The target is a NO VEIN domain-containing protein from Actinomycetes.

Target sequence: MAEPRRRRPGRGYRLNTAERLAIEQHAVRLACQYLEELQFTTIKDVGSTESYDIDARKEGQRLYVEVKGTVSAGAEVILTKAEVDLHKACYPNTALIVVHSITLARGEKPVASGGILTVISPWAPGDAALTPIAYRYAVEGH

Starting antibody Fv, with heavy (HC) and light (LC) chains each numbered sequentially: VH: EVQLQESGAELVRPGTSVKMSCKAAGYTFKDYVMGWVKQRPGHGLEWIGDILPENGQTNYNEKFKGKATLTADTSSSTAYMQLSSLTSEDSALYYCARAEVKKPSYFDYWGQGTLVTVSA VL: DIVMTQSPASLSASVGETVTITCRASENIFKGLTWYQQKQGKSPQLLVYNANNLGEGVPSRFSGSGSGTQFSLKINSLQPEDFGSYYCQHNLLMSMTFGTGTKLEIK

Computed backbone of the complex, before any changes:
Amino acid sequence: MAEPRRRRPGRGYRLNTAERLAIEQHAVRLACQYLEELQFTTIKDVGSTESYDIDARKEGQRLYVEVKGTVSAGAEVILTKAEVDLHKACYPNTALIVVHSITLARGEKPVASGGILTVISPWAPGDAALTPIAYRYAVEGH
Amino acid sequence: EVQLQESGAELVRPGTSVKMSCKAAGYTFKDYVMGWVKQRPGHGLEWIGDILPENGQTNYNEKFKGKATLTADTSSSTAYMQLSSLTSEDSALYYCARAEVKKPSYFDYWGQGTLVTVSA
Amino acid sequence: DIVMTQSPASLSASVGETVTITCRASENIFKGLTWYQQKQGKSPQLLVYNANNLGEGVPSRFSGSGSGTQFSLKINSLQPEDFGSYYCQHNLLMSMTFGTGTKLEIK
Repeated sequence: MAEPRRRRPGRGYRLNTAERLAIEQHAVRLACQYLEELQFTTIKDVGSTESYDIDARKEGQRLYVEVKGTVSAGAEVILTKAEVDLHKACYPNTALIVVHSITLARGEKPVASGGILTVISPWAPGDAALTPIAYRYAVEGH
Repeated sequence: EVQLQESGAELVRPGTSVKMSCKAAGYTFKDYVMGWVKQRPGHGLEWIGDILPENGQTNYNEKFKGKATLTADTSSSTAYMQLSSLTSEDSALYYCARAEVKKPSYFDYWGQGTLVTVSA
Repeated sequence: DIVMTQSPASLSASVGETVTITCRASENIFKGLTWYQQKQGKSPQLLVYNANNLGEGVPSRFSGSGSGTQFSLKINSLQPEDFGSYYCQHNLLMSMTFGTGTKLEIK
């Protein structure tokens, strides 16, 4: 069963599931490397069980880190409500890392490389910067 | 247009406390972090701390823990800073400044500053 | 803690000259460097963010460069309104530090 494809507002090119995964894994790898160069120990949320991607720890400090990878310039990213709520609640121990301008070698086994990091920390994803893109609508009335 | 209006100058005695305010207009106050910056004559800028008004979470420069207390009142769109146990080293100009939320954190709009003078 | 050191501490230059001021970080801050301008009696104003991006409305005679630990702010064709103090700033994870400042005086 194929995983749903992610869509981009205003632009129509598509990435398949393997390509999206390659980009995401590459982005998380670069984010961890960046954090480790700053002496953080990183714990990845491999099973997507939390509303963050990385738990980064350094003596007396802890960061909840959201990582977004894209082949584009990274002007916008997609967040879930849970990610927004967690990072507001955990401020100032929060960061957004966007790995943008990733180079993707397409094919049967896609390979992501390169990328430029934009780091926002502490990060508070305020409603002024958010545009809703989906709603859950309850069909059964009460 | 974004505007940050700080409270007026304060002349205070050592050992007392002072509370200053920063009233925001032209944007959704609860959604932007508000920072506070100290500037002494002949000295540079020094970050004190910041606050997320929506939930009151704060981030302090370790140097100012115990000295400064940051609060915010979303109903009045006003951020506050209280300085305690004042000494002559606290005589300074104090800015509030809004942090940019869309790009790496920096202060995009600044208040006019509140001058605090601790009597000599 | 990351220390941000600016040089020179003060600088005098004539209108029309090109000047460069520098900011050094004690640790690698990548491109996480911001420049502010503070004119006499005024609040600081954003000039450059992410080392080399001009703030909105900032004249193109300003440019920022650098990465890692060494950064520069260049002002081409200095104008009378450019005098004042210049500060760099990093925001590297939960920490924020301003540089020591550079005072630019116009002859």

Every structure and every effect on binding we discuss is a computer prediction, and none has been measured.

## Variant 1

We begin with HC V33F, which is expected to reduce affinity sharply. The original valine, in CDR-H1, rests against target Y91. With phenylalanine there, the complex can no longer be modelled reliably. A plausible reading is that the ring is too bulky for the space beside that tyrosine. We keep the starting sequence as our working design.

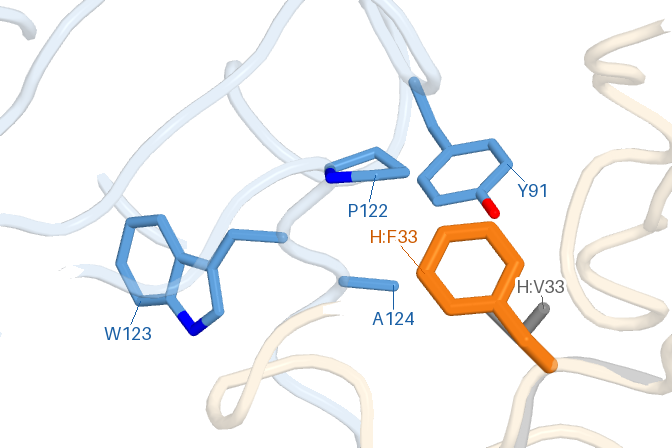
HC V33F overlaid on the earlier pose near target Y91 and P122–A124, with the old side chain gray, the new one orange and target residues blue. Each close-up shows one of several predicted models, with close polar atoms joined by dashes; only those that persist from model to model count as bonds in the text.

## Variant 2

Next comes HC L52M+S105L, and a large reduction in affinity is expected. HC L52, in CDR-H2, lies against target Y91 and A124, while HC S105, in CDR-H3, only grazes target I120, S121 and P122. The variant has no dependable binding geometry, and we cannot tell whether the flexible methionine or the bulkier leucine is responsible. We keep neither.

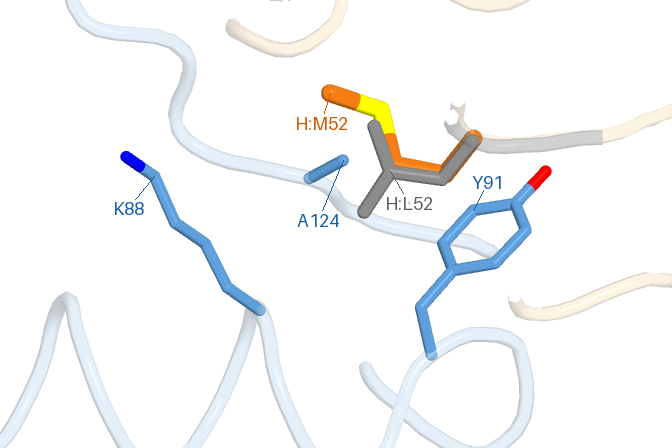
HC L52M overlaid on the earlier pose, with target K88, Y91 and A124.

## Variant 3

HC S105T+LC N91S is expected to reduce affinity severely. Threonine adds a methyl group at a marginal contact. LC N91, in CDR-L3, hydrogen-bonds to the backbone of target S121, and a shorter serine may not reach it. With both changed and the binding mode uncertain, that remains a guess. The working design stands.

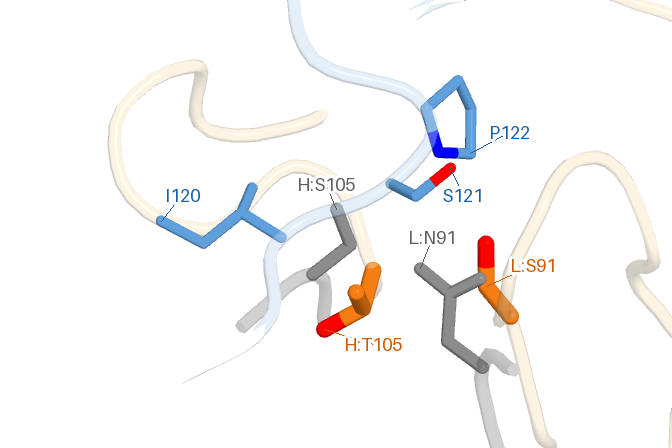
HC S105T+LC N91S, with target I120, S121 and P122.

## Variant 4

Now take HC Q57R, a replacement expected to enhance affinity. This CDR-H2 glutamine hydrogen-bonds to the backbone of target A89 and leans on target Y91. Arginine preserves those interactions, adds a hydrogen bond to the Y91 backbone and also contacts target C90. Its length and its hydrogen-bond donors seem well suited to the carbonyls where this target helix runs into a loop. HC R57 joins the working design.

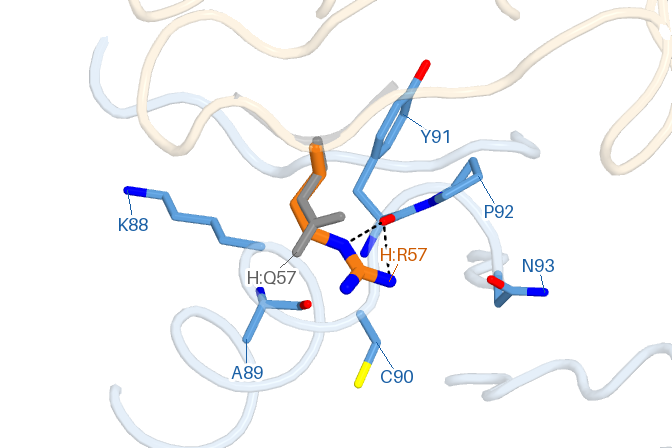
HC Q57R beside the target stretch from K88 to N93.

## Variant 5

With HC D31N, we expect a steep reduction in affinity. The CDR-H1 aspartate sits against target G126, D127 and A128, hydrogen-bonding to the backbone of D127 and A128. You might think that removing its charge would relieve repulsion from target D127, yet the variant cannot be placed with confidence. Perhaps the carboxylate matters more as an acceptor for backbone NH groups at the start of that helix. The aspartate stays.

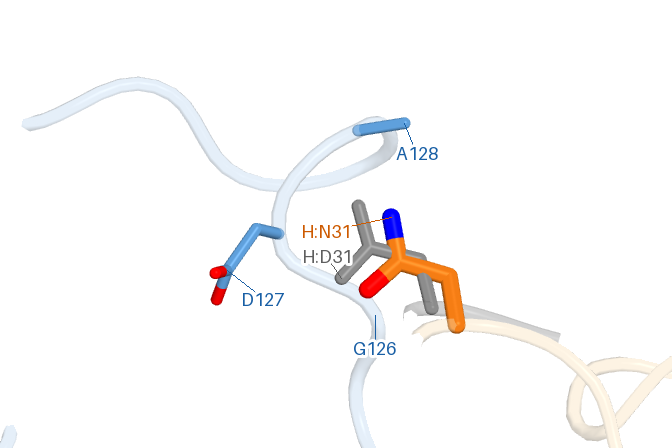
HC D31N, with target G126, D127 and A128.

## Variant 6

HC S105T, this time alone, is expected to leave affinity essentially unchanged. Serine brushes target P122, and threonine brushes I120 as well, without making a substantial contact. This suggests that the loss in variant 3 came from LC N91S or from the pairing, although the working design has changed since. We retain serine.

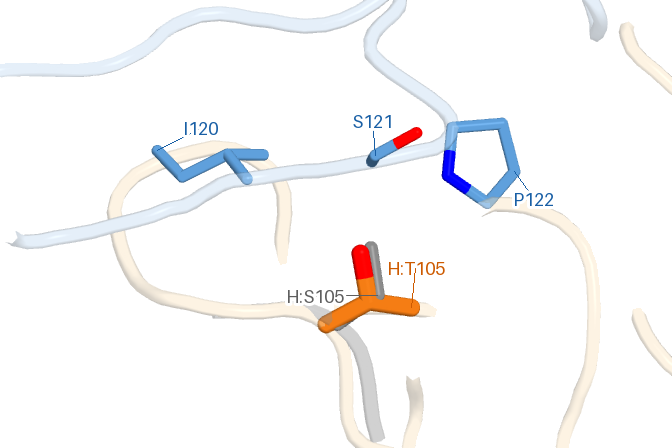
HC S105T, with target I120, S121 and P122.

## Variant 7

For HC D50V, the expectation is greatly reduced affinity. This CDR-H2 aspartate hydrogen-bonds to target Y91, something a valine side chain cannot do. No trustworthy complex emerges, which is consistent with the tyrosine needing a polar partner here. We leave HC D50 in place.

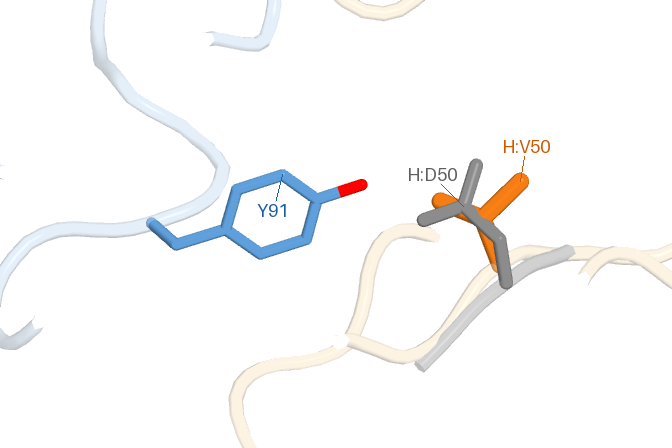
HC D50V overlaid on the earlier pose, with target Y91.

## Variant 8

The pair HC V101E+LC F30Y is expected to reduce affinity substantially. HC V101, in CDR-H3, makes only glancing contact with target A124 and G126, while LC F30, in CDR-L1, lies against target Y34 and L38. Glutamate could bring negative charge near target D127, and tyrosine adds a hydroxyl to a hydrophobic contact. Either might hurt, but the predicted arrangement is too uncertain to say. Both are dropped.

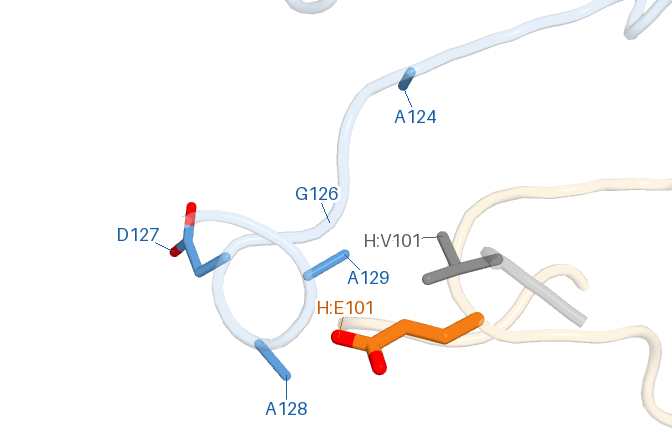
HC V101E, with target A124 and G126–A129.

## Variant 9

Combining HC D50S+N55F brings a large expected reduction in affinity. Serine may be too short to replace the aspartate's hydrogen bond to target Y91. Phenylalanine cannot reproduce the one from HC N55, also in CDR-H2, to the backbone of target K88. The variant does not settle convincingly on the target, and we cannot separate these effects. The working design is unchanged.

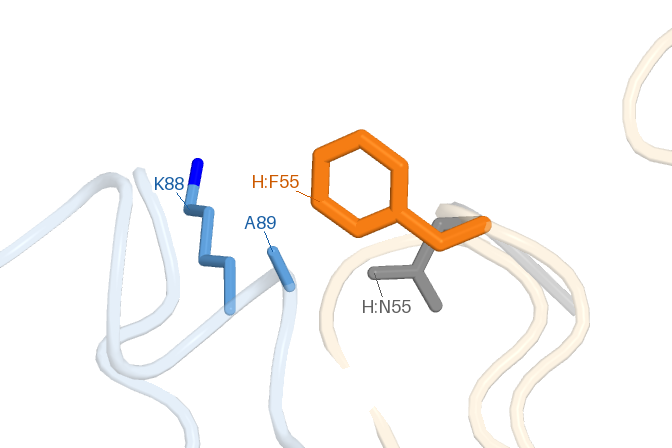
HC N55F, with target K88 and A89.

## Variant 10

Turning to HC S105Y+LC F30V, we expect enhanced affinity. Where serine hardly reaches target P122, tyrosine packs against it, a common pairing of aromatic ring and proline. The smaller LC V30 keeps the contacts with target Y34 and L38 and adds E37.

Nearby, LC E27 gains a salt bridge with target K58, LC N28 hydrogen-bonds to the backbone of target E37, and HC P104 meets target T118. Valine may let CDR-L1 sit closer to the helix, but neither replacement can claim the gain alone. We carry both forward.

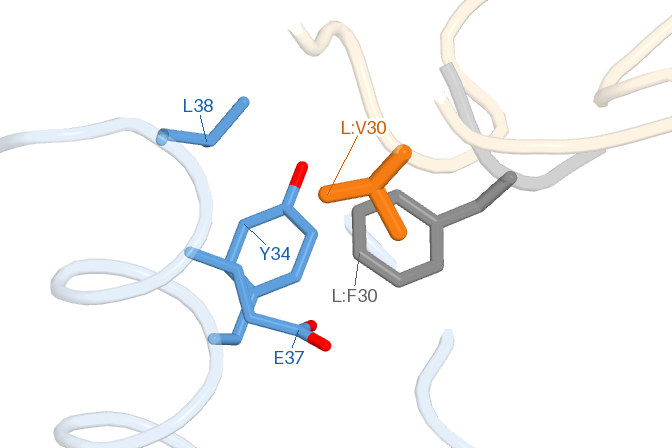
LC F30V, with target Y34, E37 and L38.

## Variant 11

LC M94Q is expected to reduce affinity. The CDR-L3 methionine contacts target Q61, P92 and N93. Glutamine keeps these and adds a hydrogen bond to Q61, while LC N28 picks up target Y34 and LC V30 reaches target L117.

Elsewhere, however, HC D31 loses its contact with target G126 and its hydrogen bond to the D127 backbone, and the salt bridge from LC E27 to target K58 disappears. The local gain seems to be outweighed by a shift across the interface, so methionine stays.

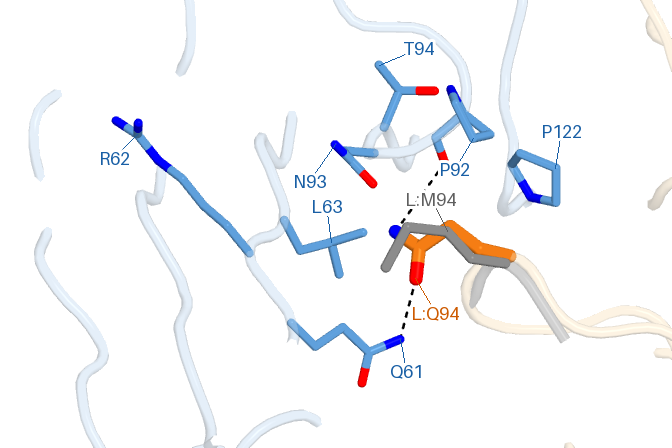
LC M94Q, with target Q61–L63, P92–T94 and P122.

## Variant 12

Affinity is expected to be much reduced by HC N59E. The neutral asparagine in CDR-H2 rests on target P92. Glutamate is longer and charged, and proline offers it no compensating partner, which may be why the binding mode becomes uncertain. We keep asparagine.

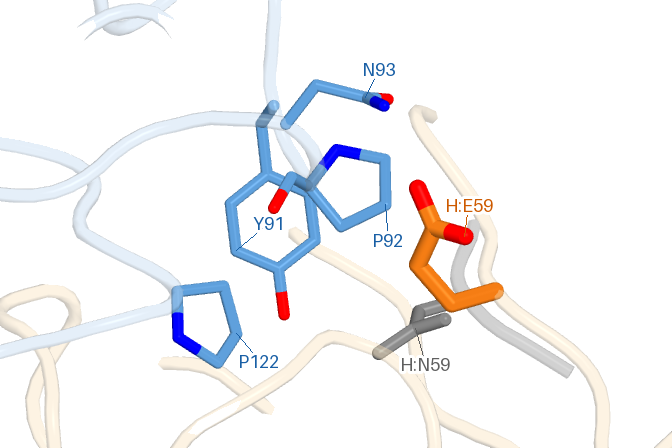
HC N59E overlaid on the earlier pose, with target Y91, P92, N93 and P122.

## Variant 13

Consider LC N91G, where the expected reduction in affinity is large. In the working design this asparagine scarcely touches target S121, so direct contacts do not explain why glycine leaves no credible complex. The side chain might support the shape of CDR-L3, which would also fit variant 3. LC N91 remains.

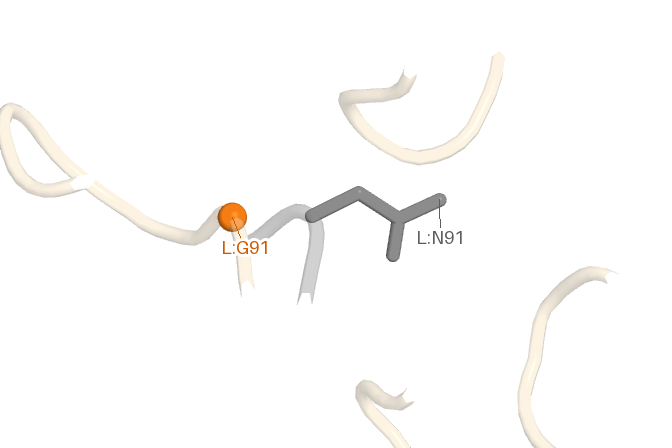
LC N91G, with no target residue close enough to be drawn.

## Variant 14

With HC N59T+Y105V, affinity is expected to be strongly reduced. HC N59 and Y105 rest on target P92 and P122, respectively. Short, branched side chains may cover those prolines less well, but the complex is poorly defined and neither replacement is tested alone. We adopt neither.

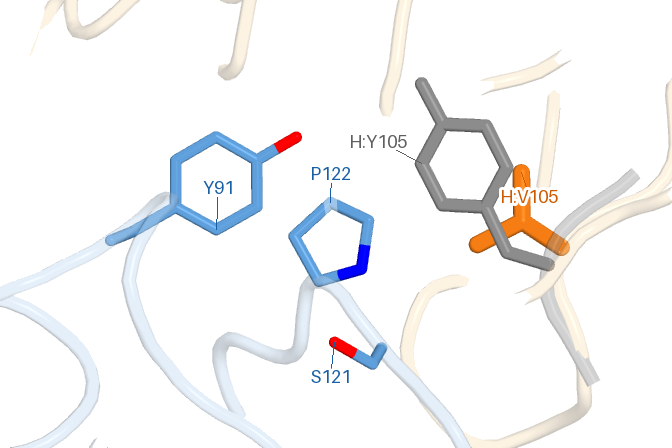
HC Y105V, with target Y91, S121 and P122.

## Variant 15

We expect HC R57F to reduce affinity drastically. Arginine hydrogen-bonds to the backbone of target A89 and Y91 and lies along the Y91 side chain. Phenylalanine could offer packing but no such bonds, and the model finds no reliable placement. Alongside variant 4, this suggests that the position needs hydrogen-bond donors. Arginine stays.

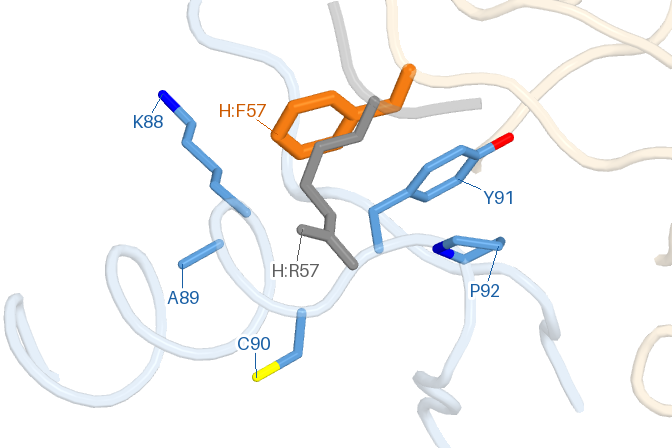
HC R57F beside the target stretch from K88 to P92.

## Variant 16

HC L52F is expected to enhance affinity greatly. Leucine contacts target Y91 and A124, and phenylalanine extends that reach to K88 and G126. The broad, rigid ring appears to fill space that leucine leaves open. HC D50 now packs against target Y91 too, and HC Y32 against target A128, although HC P104 loses target T118. We take HC F52 into the working design.

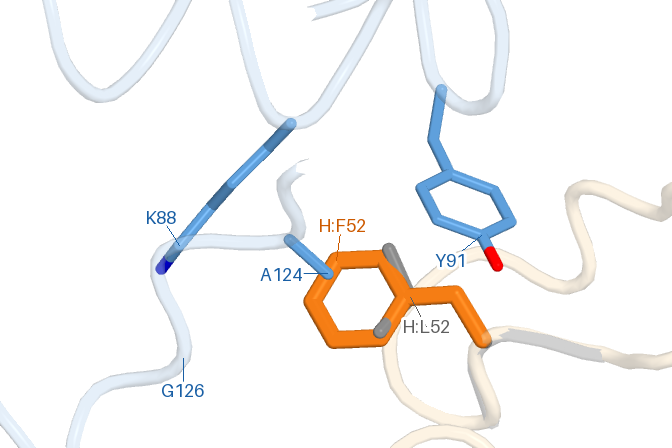
HC L52F, with target K88, Y91, A124 and G126.

## Variant 17

HC F52L+N55D carries a large expected reduction in affinity. Returning to leucine gives up the ring that spans target K88, Y91, A124 and G126. Aspartate lacks the amide that HC N55 probably uses to bond to the target K88 backbone. The binding mode is now unresolved, whereas earlier designs with leucine are well defined, so the aspartate likely contributes. We keep HC F52 and N55.

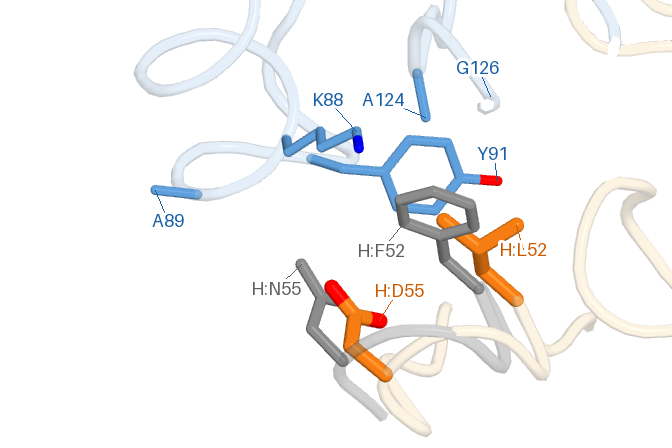
HC F52L+N55D, with target K88, A89, Y91, A124 and G126.

## What this target wants

The best design overall is variant 16, which carries HC L52F+Q57R+S105Y and LC F30V. Its interface is confidently modelled, and its expected affinity is far higher than at the start.

Final sequence: VH: EVQLQESGAELVRPGTSVKMSCKAAGYTFKDYVMGWVKQRPGHGLEWIGDIFPENGRTNYNEKFKGKATLTADTSSSTAYMQLSSLTSEDSALYYCARAEVKKPYYFDYWGQGTLVTVSA VL: DIVMTQSPASLSASVGETVTITCRASENIVKGLTWYQQKQGKSPQLLVYNANNLGEGVPSRFSGSGSGTQFSLKINSLQPEDFGSYYCQHNLLMSMTFGTGTKLEIK

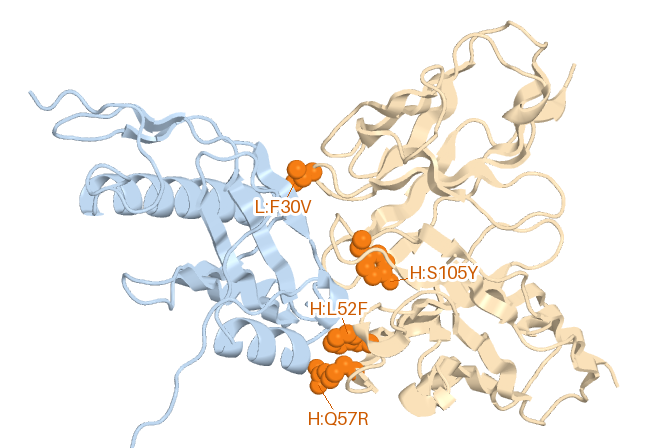
The final complex, with the target pale blue, the binder pale orange and the side chains that differ from the start shown as orange spheres.

Around target K88–P92, the predictions favor a mix of close packing and hydrogen bonding: a compact valine at HC 33, aspartate at HC 50, an aromatic ring at HC 52, arginine at HC 57, and neutral asparagines at HC 55 and 59. At target G126–A128 they favor aspartate at HC 31, despite the nearby like charge. Salt bridges from HC K30 to target D127 and HC E54 to target K88 are also present, though untested.

Tyrosine at HC 105, against target P122, and valine at LC 30, against the target's Y34–L38 helix, are favored as a pair. LC L92 and L93 cover the hydrophobic patch of target L38, F40 and L63, and methionine is preferred to glutamine at LC 94.

The predictions argue against a bulky ring at HC 33, an acid at HC 59, stripping the side chain from LC 91, and trading the hydrogen-bonding residues at HC 50 and 57 for hydrophobic ones. They favor filling open space while keeping the existing polar contacts intact.